# Editing a minibinder against a DUF695 domain-containing protein

The target is a DUF695 domain-containing protein from Bacteroidota.

Target sequence: MKIQNHWFEDGPILPIEFTRISSDNRVTLIIDKEAKPIRTLWALMNCTDIDEAKNSLIEREGVKKDSLIHFVNQKDNVTDEIQVEIQNWLKEKNIDSAIWTGLSFSAKTDNERPSVVKIIAHLNEIEHNERQLAEEYIRKAPRQIDTEYRRQIEKEFGWKPID

Starting binder, the first parent sequence: QEEEVVEDALRLLLELARRRGGRNVAVLFIFPSSYSGSPEARAAAVERARRRLSSDDEDDDDADALQMVFEALFAEWWEEQRRRQ

This is the structural model for those sequences.
Amino acid sequence: MKIQNHWFEDGPILPIEFTRISSDNRVTLIIDKEAKPIRTLWALMNCTDIDEAKNSLIEREGVKKDSLIHFVNQKDNVTDEIQVEIQNWLKEKNIDSAIWTGLSFSAKTDNERPSVVKIIAHLNEIEHNERQLAEEYIRKAPRQIDTEYRRQIEKEFGWKPID
Amino acid sequence: QEEEVVEDALRLLLELARRRGGRNVAVLFIFPSSYSGSPEARAAAVERARRRLSSDDEDDDDADALQMVFEALFAEWWEEQRRRQ
Repeated sequence: MKIQNHWFEDGPILPIEFTRISSDNRVTLIIDKEAKPIRTLWALMNCTDIDEAKNSLIEREGVKKDSLIHFVNQKDNVTDEIQVEIQNWLKEKNIDSAIWTGLSFSAKTDNERPSVVKIIAHLNEIEHNERQLAEEYIRKAPRQIDTEYRRQIEKEFGWKPID
Repeated sequence: QEEEVVEDALRLLLELARRRGGRNVAVLFIFPSSYSGSPEARAAAVERARRRLSSDDEDDDDADALQMVFEALFAEWWEEQRRRQ
């Protein structure tokens, strides 16, 4: 079940940025191939410690191509640049596979990468309660997630990382 | 209860990892931030995530709900780690 409740700070170096406006109007972190790659975080799970399969809760064929959930196995034949980087990292760490969630740009920004100006405008226009949650999300991201949009947002709103 | 929501999120993630094979799985949290919603909101997000994984519906609300499940798991682990430091 929970073998390690510990976050390691030496994850794969991946291009990530605060470029998705979520359905609840936070500005969230996604893989963004135009972003500068930075060191991410990771945790380890040992799947052999799970008790029993609650079989058939989620059918194999009912979970077909979900664009949110991504996997790569150390032995997979991958060609995507992101998956290659993660696979190289898996081999370095001697870890079997990786799982992560990956959302894309929001329909709120026409499924395209928003400029930081657009992100700042969005944060100025949402309701006070939404803005408080958006602030909390951004400020609680670990300090090592030092992205261009985060720095501009800090400059504009004073939202410094929470240690 | 928050412990139940975290347990459900972990079980969901482990089930997904098991379907791909392998014994040791790295969970990469590209979204290392916390979700501060109520326990009811967290439970609702877990339920919506389960529906999304068993459905062909790609509603953006359901995608963000699944992301919120993973954020809740990360937030719990990250904040506990920081407190122990």

Every structure and outcome here is a computed prediction, not a laboratory measurement.

## 1. Binder Q81, third helix

What is the verdict on Q to R at position 81?

Prediction: Neutral, so the parent sequence stays. Q81 packs against target H6 and W7 and hydrogen-bonds to the W7 backbone. Arginine instead forms a salt bridge with target E9, apparently an even trade.

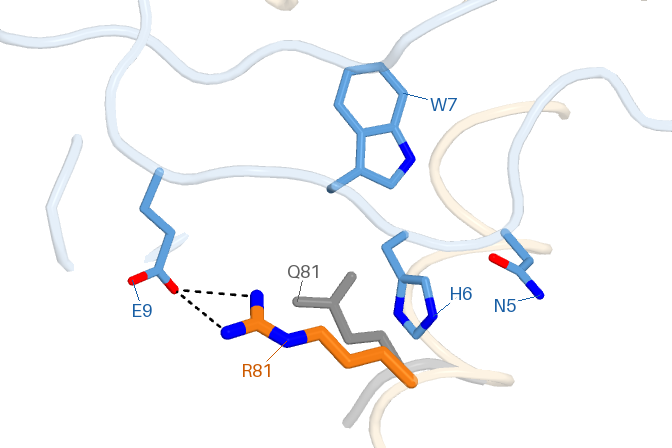
Q to R at position 81 near target H6, W7 and E9, with the old side chain gray, the new one orange and target residues blue. Throughout, dashed lines are the polar contacts of just the one model drawn; the text follows the consensus of the predictions, so the two can differ.

## 2. Binder L28, strand

Does L to S at position 28 weaken predicted binding?

Prediction: Not weaker, just equivalent, and the edit is dropped. Serine loses leucine's packing against target P12, I86, W89, A98 and W100 but keeps the backbone hydrogen bond to I99. Binder F29 picks up target P12, L14 and W42, which may compensate.

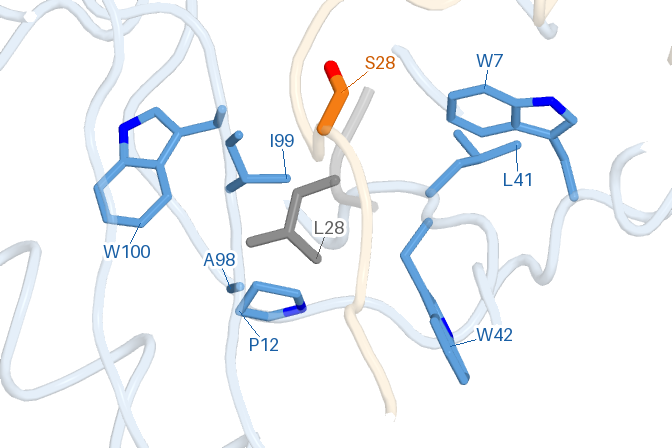
L to S at position 28, with target P12, A98, I99 and W100.

## 3. Binder F74, third helix

Is F to I at position 74 an upgrade over the parent sequence?

Prediction: No, it is a sideways move and is not kept. F74 rests against target W7 and P142, while isoleucine finds no consistent partner. The ring's contacts seem dispensable in this variant.

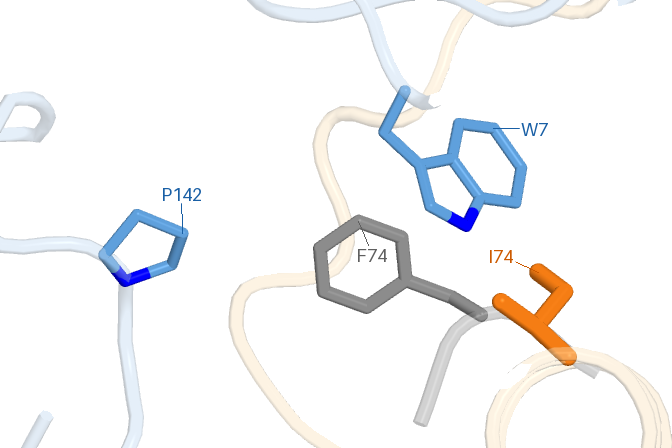
F to I at position 74, with target W7 and P142.

## 4. Binder D61, third helix

Would D to E at position 61 be worth keeping?

Prediction: Yes, modelled binding improves, and this variant becomes the parent sequence. Aspartate only grazes target S23, whereas glutamate, one carbon longer, packs against it. The extra reach may help, as may new contacts between binder L14 and target C47 and between binder S33 and target A141.

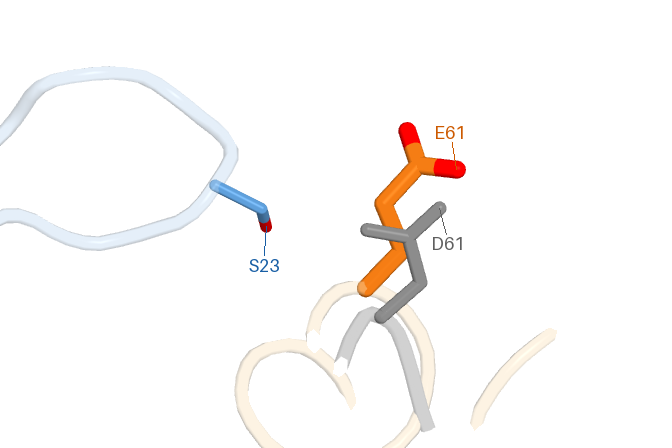
D to E at position 61, with target S23.

## 5. Binder F74, third helix

What is the verdict on F to M at position 74?

Prediction: Strongly detrimental, so it is discarded. F74 packs against target W7 in this parent sequence, but methionine yields no reliable model of the complex. Isoleucine is tolerated in the earlier background, so losing the ring is not a sufficient explanation, and the contacts offer no other.

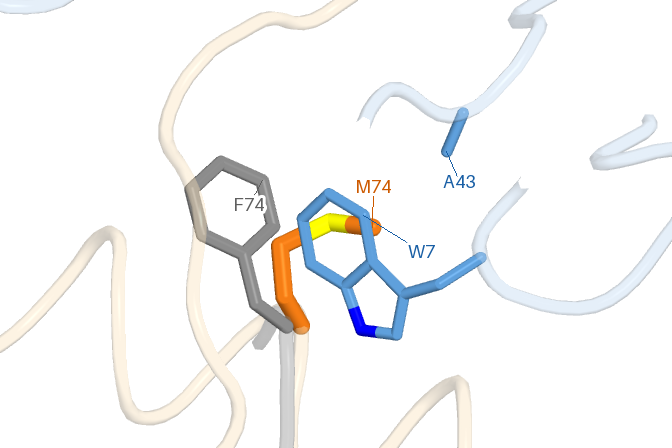
F to M at position 74, with target W7 and A43.

## 6. Binder F29, loop after the strand

Does F to Y at position 29 weaken predicted binding?

Prediction: Yes, it is far weaker, and the parent sequence stands. F29 packs against target W7 and L41 and shares a backbone hydrogen bond with L41. The tyrosine variant cannot be placed with confidence, perhaps because its added hydroxyl lacks room or a partner in these nonpolar surroundings.

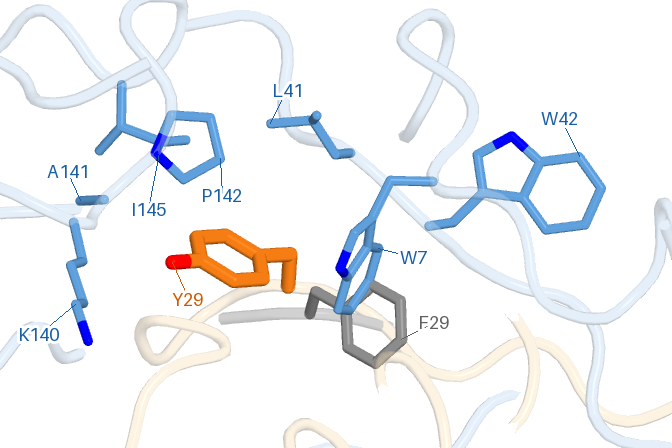
F to Y at position 29, with target W7, L41, W42 and P142.

## 7. Binder V25, strand

Is V to E at position 25 an upgrade?

Prediction: No, it is a large downgrade and is rejected. V25 pairs its backbone with target M45 and packs against C47, A98 and I99. Glutamate leaves the binding mode uncertain, plausibly because burying a charge among these hydrophobic residues is costly.

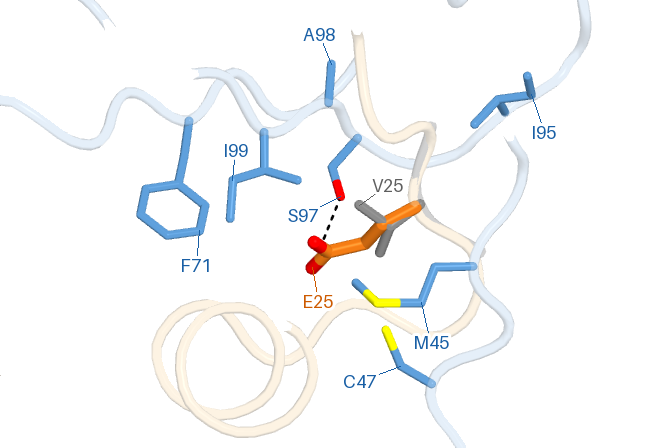
V to E at position 25, with target M45, C47, A98 and I99.

## 8. Binder A26, strand

Would A to V at position 26 be worth keeping?

Prediction: No, modelled binding declines sharply. A26 nestles among target W42, W89, I95 and A98, with backbone hydrogen bonds to S97 and I99. No dependable arrangement emerges with valine, which suggests that the space is too tight for a branched side chain.

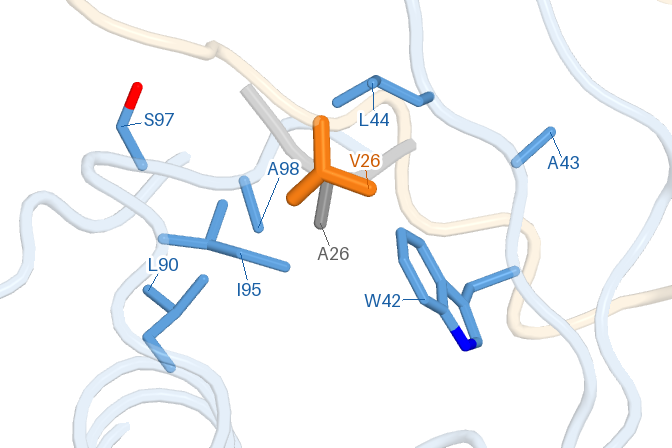
A to V at position 26, with target W42, I95, S97 and A98.

## 9. Binder R20, first helix

What is the verdict on R to I at position 20?

Prediction: Detrimental, so arginine stays. Both residues pack against target F71, and isoleucine adds a hydrogen bond from its backbone to target N73. However, binder R11, L14 and R19 lose their contacts with target M1, C47 and I58, respectively, so the helix may sit less well.

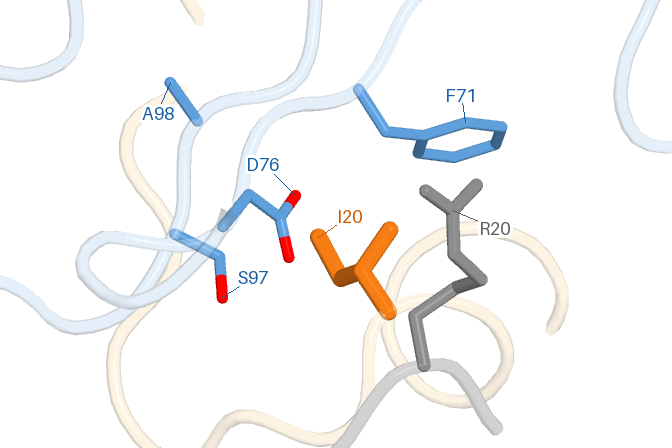
R to I at position 20, with target F71 and D76.

## 10. Binder N24, strand

Does N to K at position 24 weaken predicted binding?

Prediction: Yes, it is weaker and is set aside. N24 only brushes the target in this parent sequence, while K24 makes backbone hydrogen bonds with target D96 and S97. Those bonds need no lysine, since asparagine makes them in the starting design. The cost may lie elsewhere, as binder R19, V25 and P32 lose packing against target I58, A98 and I145, respectively.

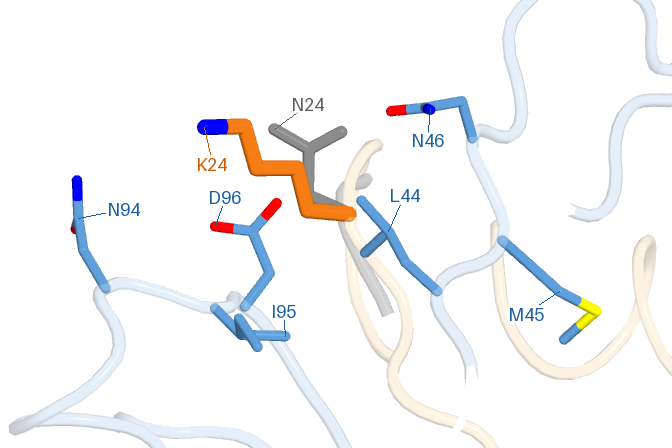
N to K at position 24, with target M45, N46, I95 and D96.

## 11. Binder F31, loop after the strand

Is F to D at position 31 an upgrade?

Prediction: Yes, it is a large upgrade and becomes the parent sequence. Both side chains touch target L29, so local contacts do not explain the gain. A small, charged residue may suit the loop and let the binder settle differently. In the first helix, binder R11 trades target M1 for K54, while binder L10 and L12 gain target M45 and I58.

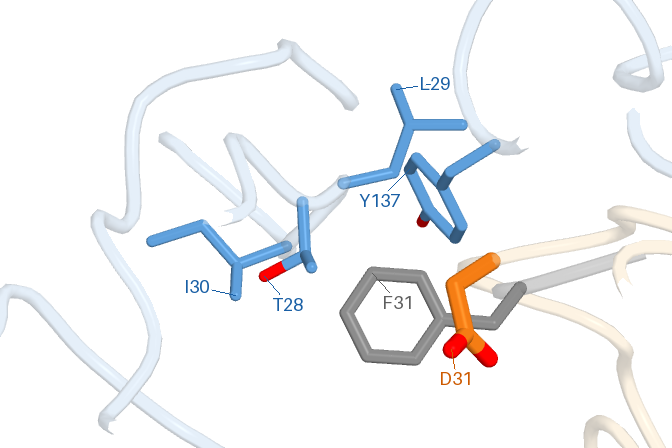
F to D at position 31, with target T28, L29, I30 and Y137.

## 12. Binder L13, first helix

Would L to A at position 13 be worth keeping?

Prediction: No, modelled binding declines steeply. L13 packs against target M45, and with alanine the complex has no trustworthy model. A methyl group probably cannot fill the hydrophobic space that leucine occupies.

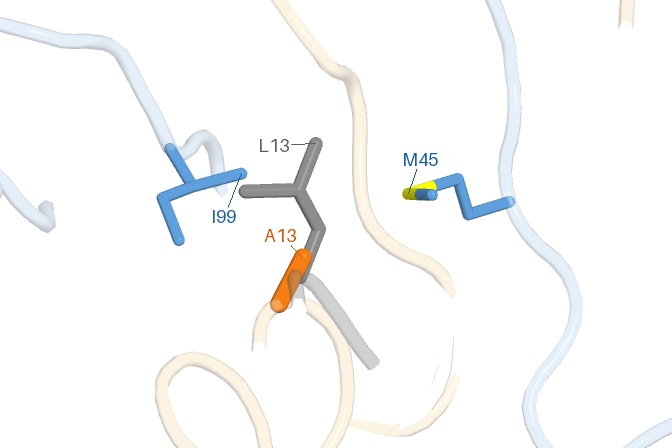
L to A at position 13, with target M45 and I99.

## 13. Binder V25, strand

What is the verdict on V to N at position 25?

Prediction: Strongly detrimental, so valine stays. V25 now packs against target M45, A98 and I99, keeping its backbone bond to M45. Asparagine, like glutamate, gives no convincing placement. Since it is uncharged, the shared problem is probably polarity or the loss of valine's strand-favoring shape.

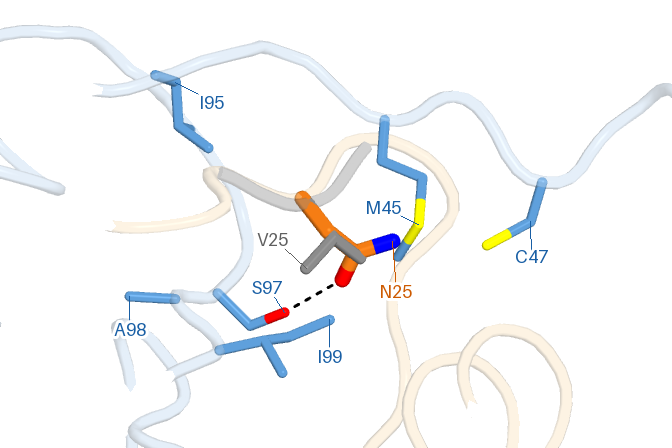
V to N at position 25, with target M45, A98 and I99.

## 14. Binder A63, third helix

Does A to Y at position 63 weaken predicted binding?

Prediction: Yes, it is much weaker and is not adopted. Tyrosine keeps alanine's contact with target L103 and adds L68. Yet binder E15 loses its hydrogen bond to target S56, binder R18 its salt bridge to E52, and binder R19 its packing against I58. The bulky ring may shift the binder at the first helix's expense.

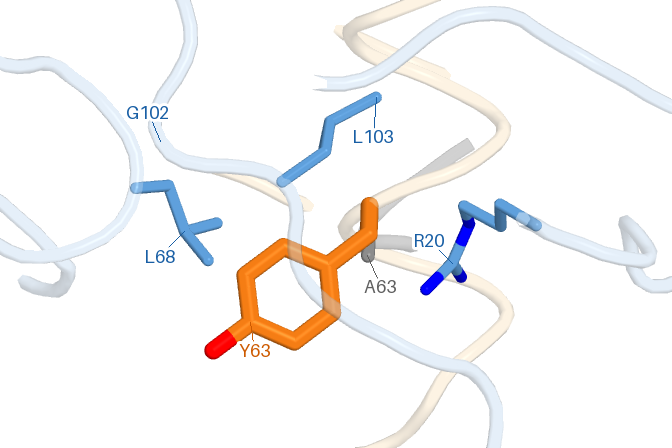
A to Y at position 63, with target L68 and L103.

## 15. Binder S54, second helix

Is S to E at position 54 an upgrade?

Prediction: Yes, it is an upgrade and is carried forward. Serine makes only glancing contact with target K64. Glutamate lies against target I58, E59 and R60 and hydrogen-bonds to the E59 backbone, while binder R19 gains hydrogen bonds to the backbones of target R60 and V63. The longer side chain probably helps secure this target loop.

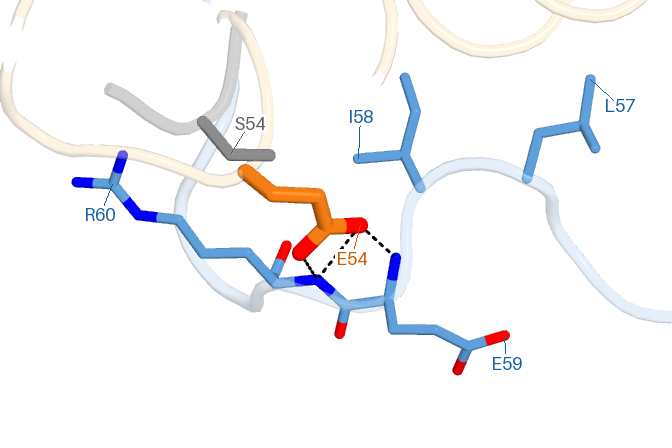
S to E at position 54, with target I58, E59 and R60.

## What the predictions favor

The best design combines D to E at position 61, F to D at position 31 and S to E at position 54. Its interface is modelled with confidence, and its predicted binding is far better than the starting design's.

Final binder: QEEEVVEDALRLLLELARRRGGRNVAVLFIDPSSYSGSPEARAAAVERARRRLESDDEDDEDADALQMVFEALFAEWWEEQRRRQ

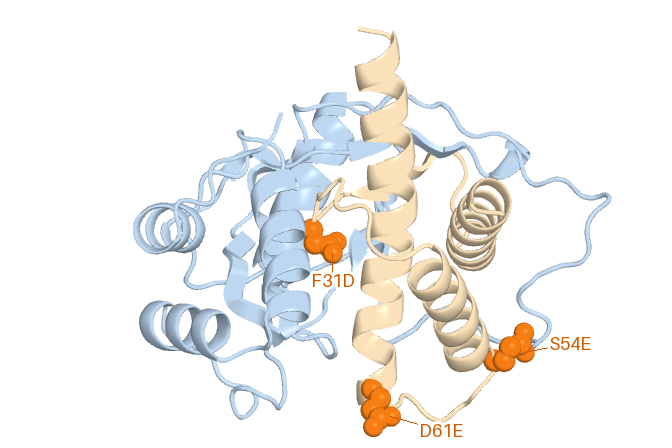
The final complex, with the target pale blue, the binder pale orange and side chains that differ from the start as orange spheres.

The predictions favor a binder strand that pairs with target A43 and M45 on one side and S97 and I99 on the other. It is best served by hydrophobic valine at position 25 and small alanine at 26, followed by phenylalanine at 29 against target L41. In the first helix, leucine at 13 covers target M45, and arginine is preferred over isoleucine at 20.

Away from this core, the predictions favor acidic binder residues: aspartate at 31 beside target L29, glutamate at 54 along the target's I58 to R60 loop, and glutamate at 61, although its contact with target S23 does not persist in the final model. Binder positions 28, 74 and 81 tolerate serine, isoleucine and arginine, respectively, in the starting design.

The binder edits to avoid, by these predictions, are polar residues at 25, added bulk at 26 or 63, tyrosine at 29, alanine at 13, lysine at 24 and methionine at 74. A new local contact is most promising when the rest of the interface holds.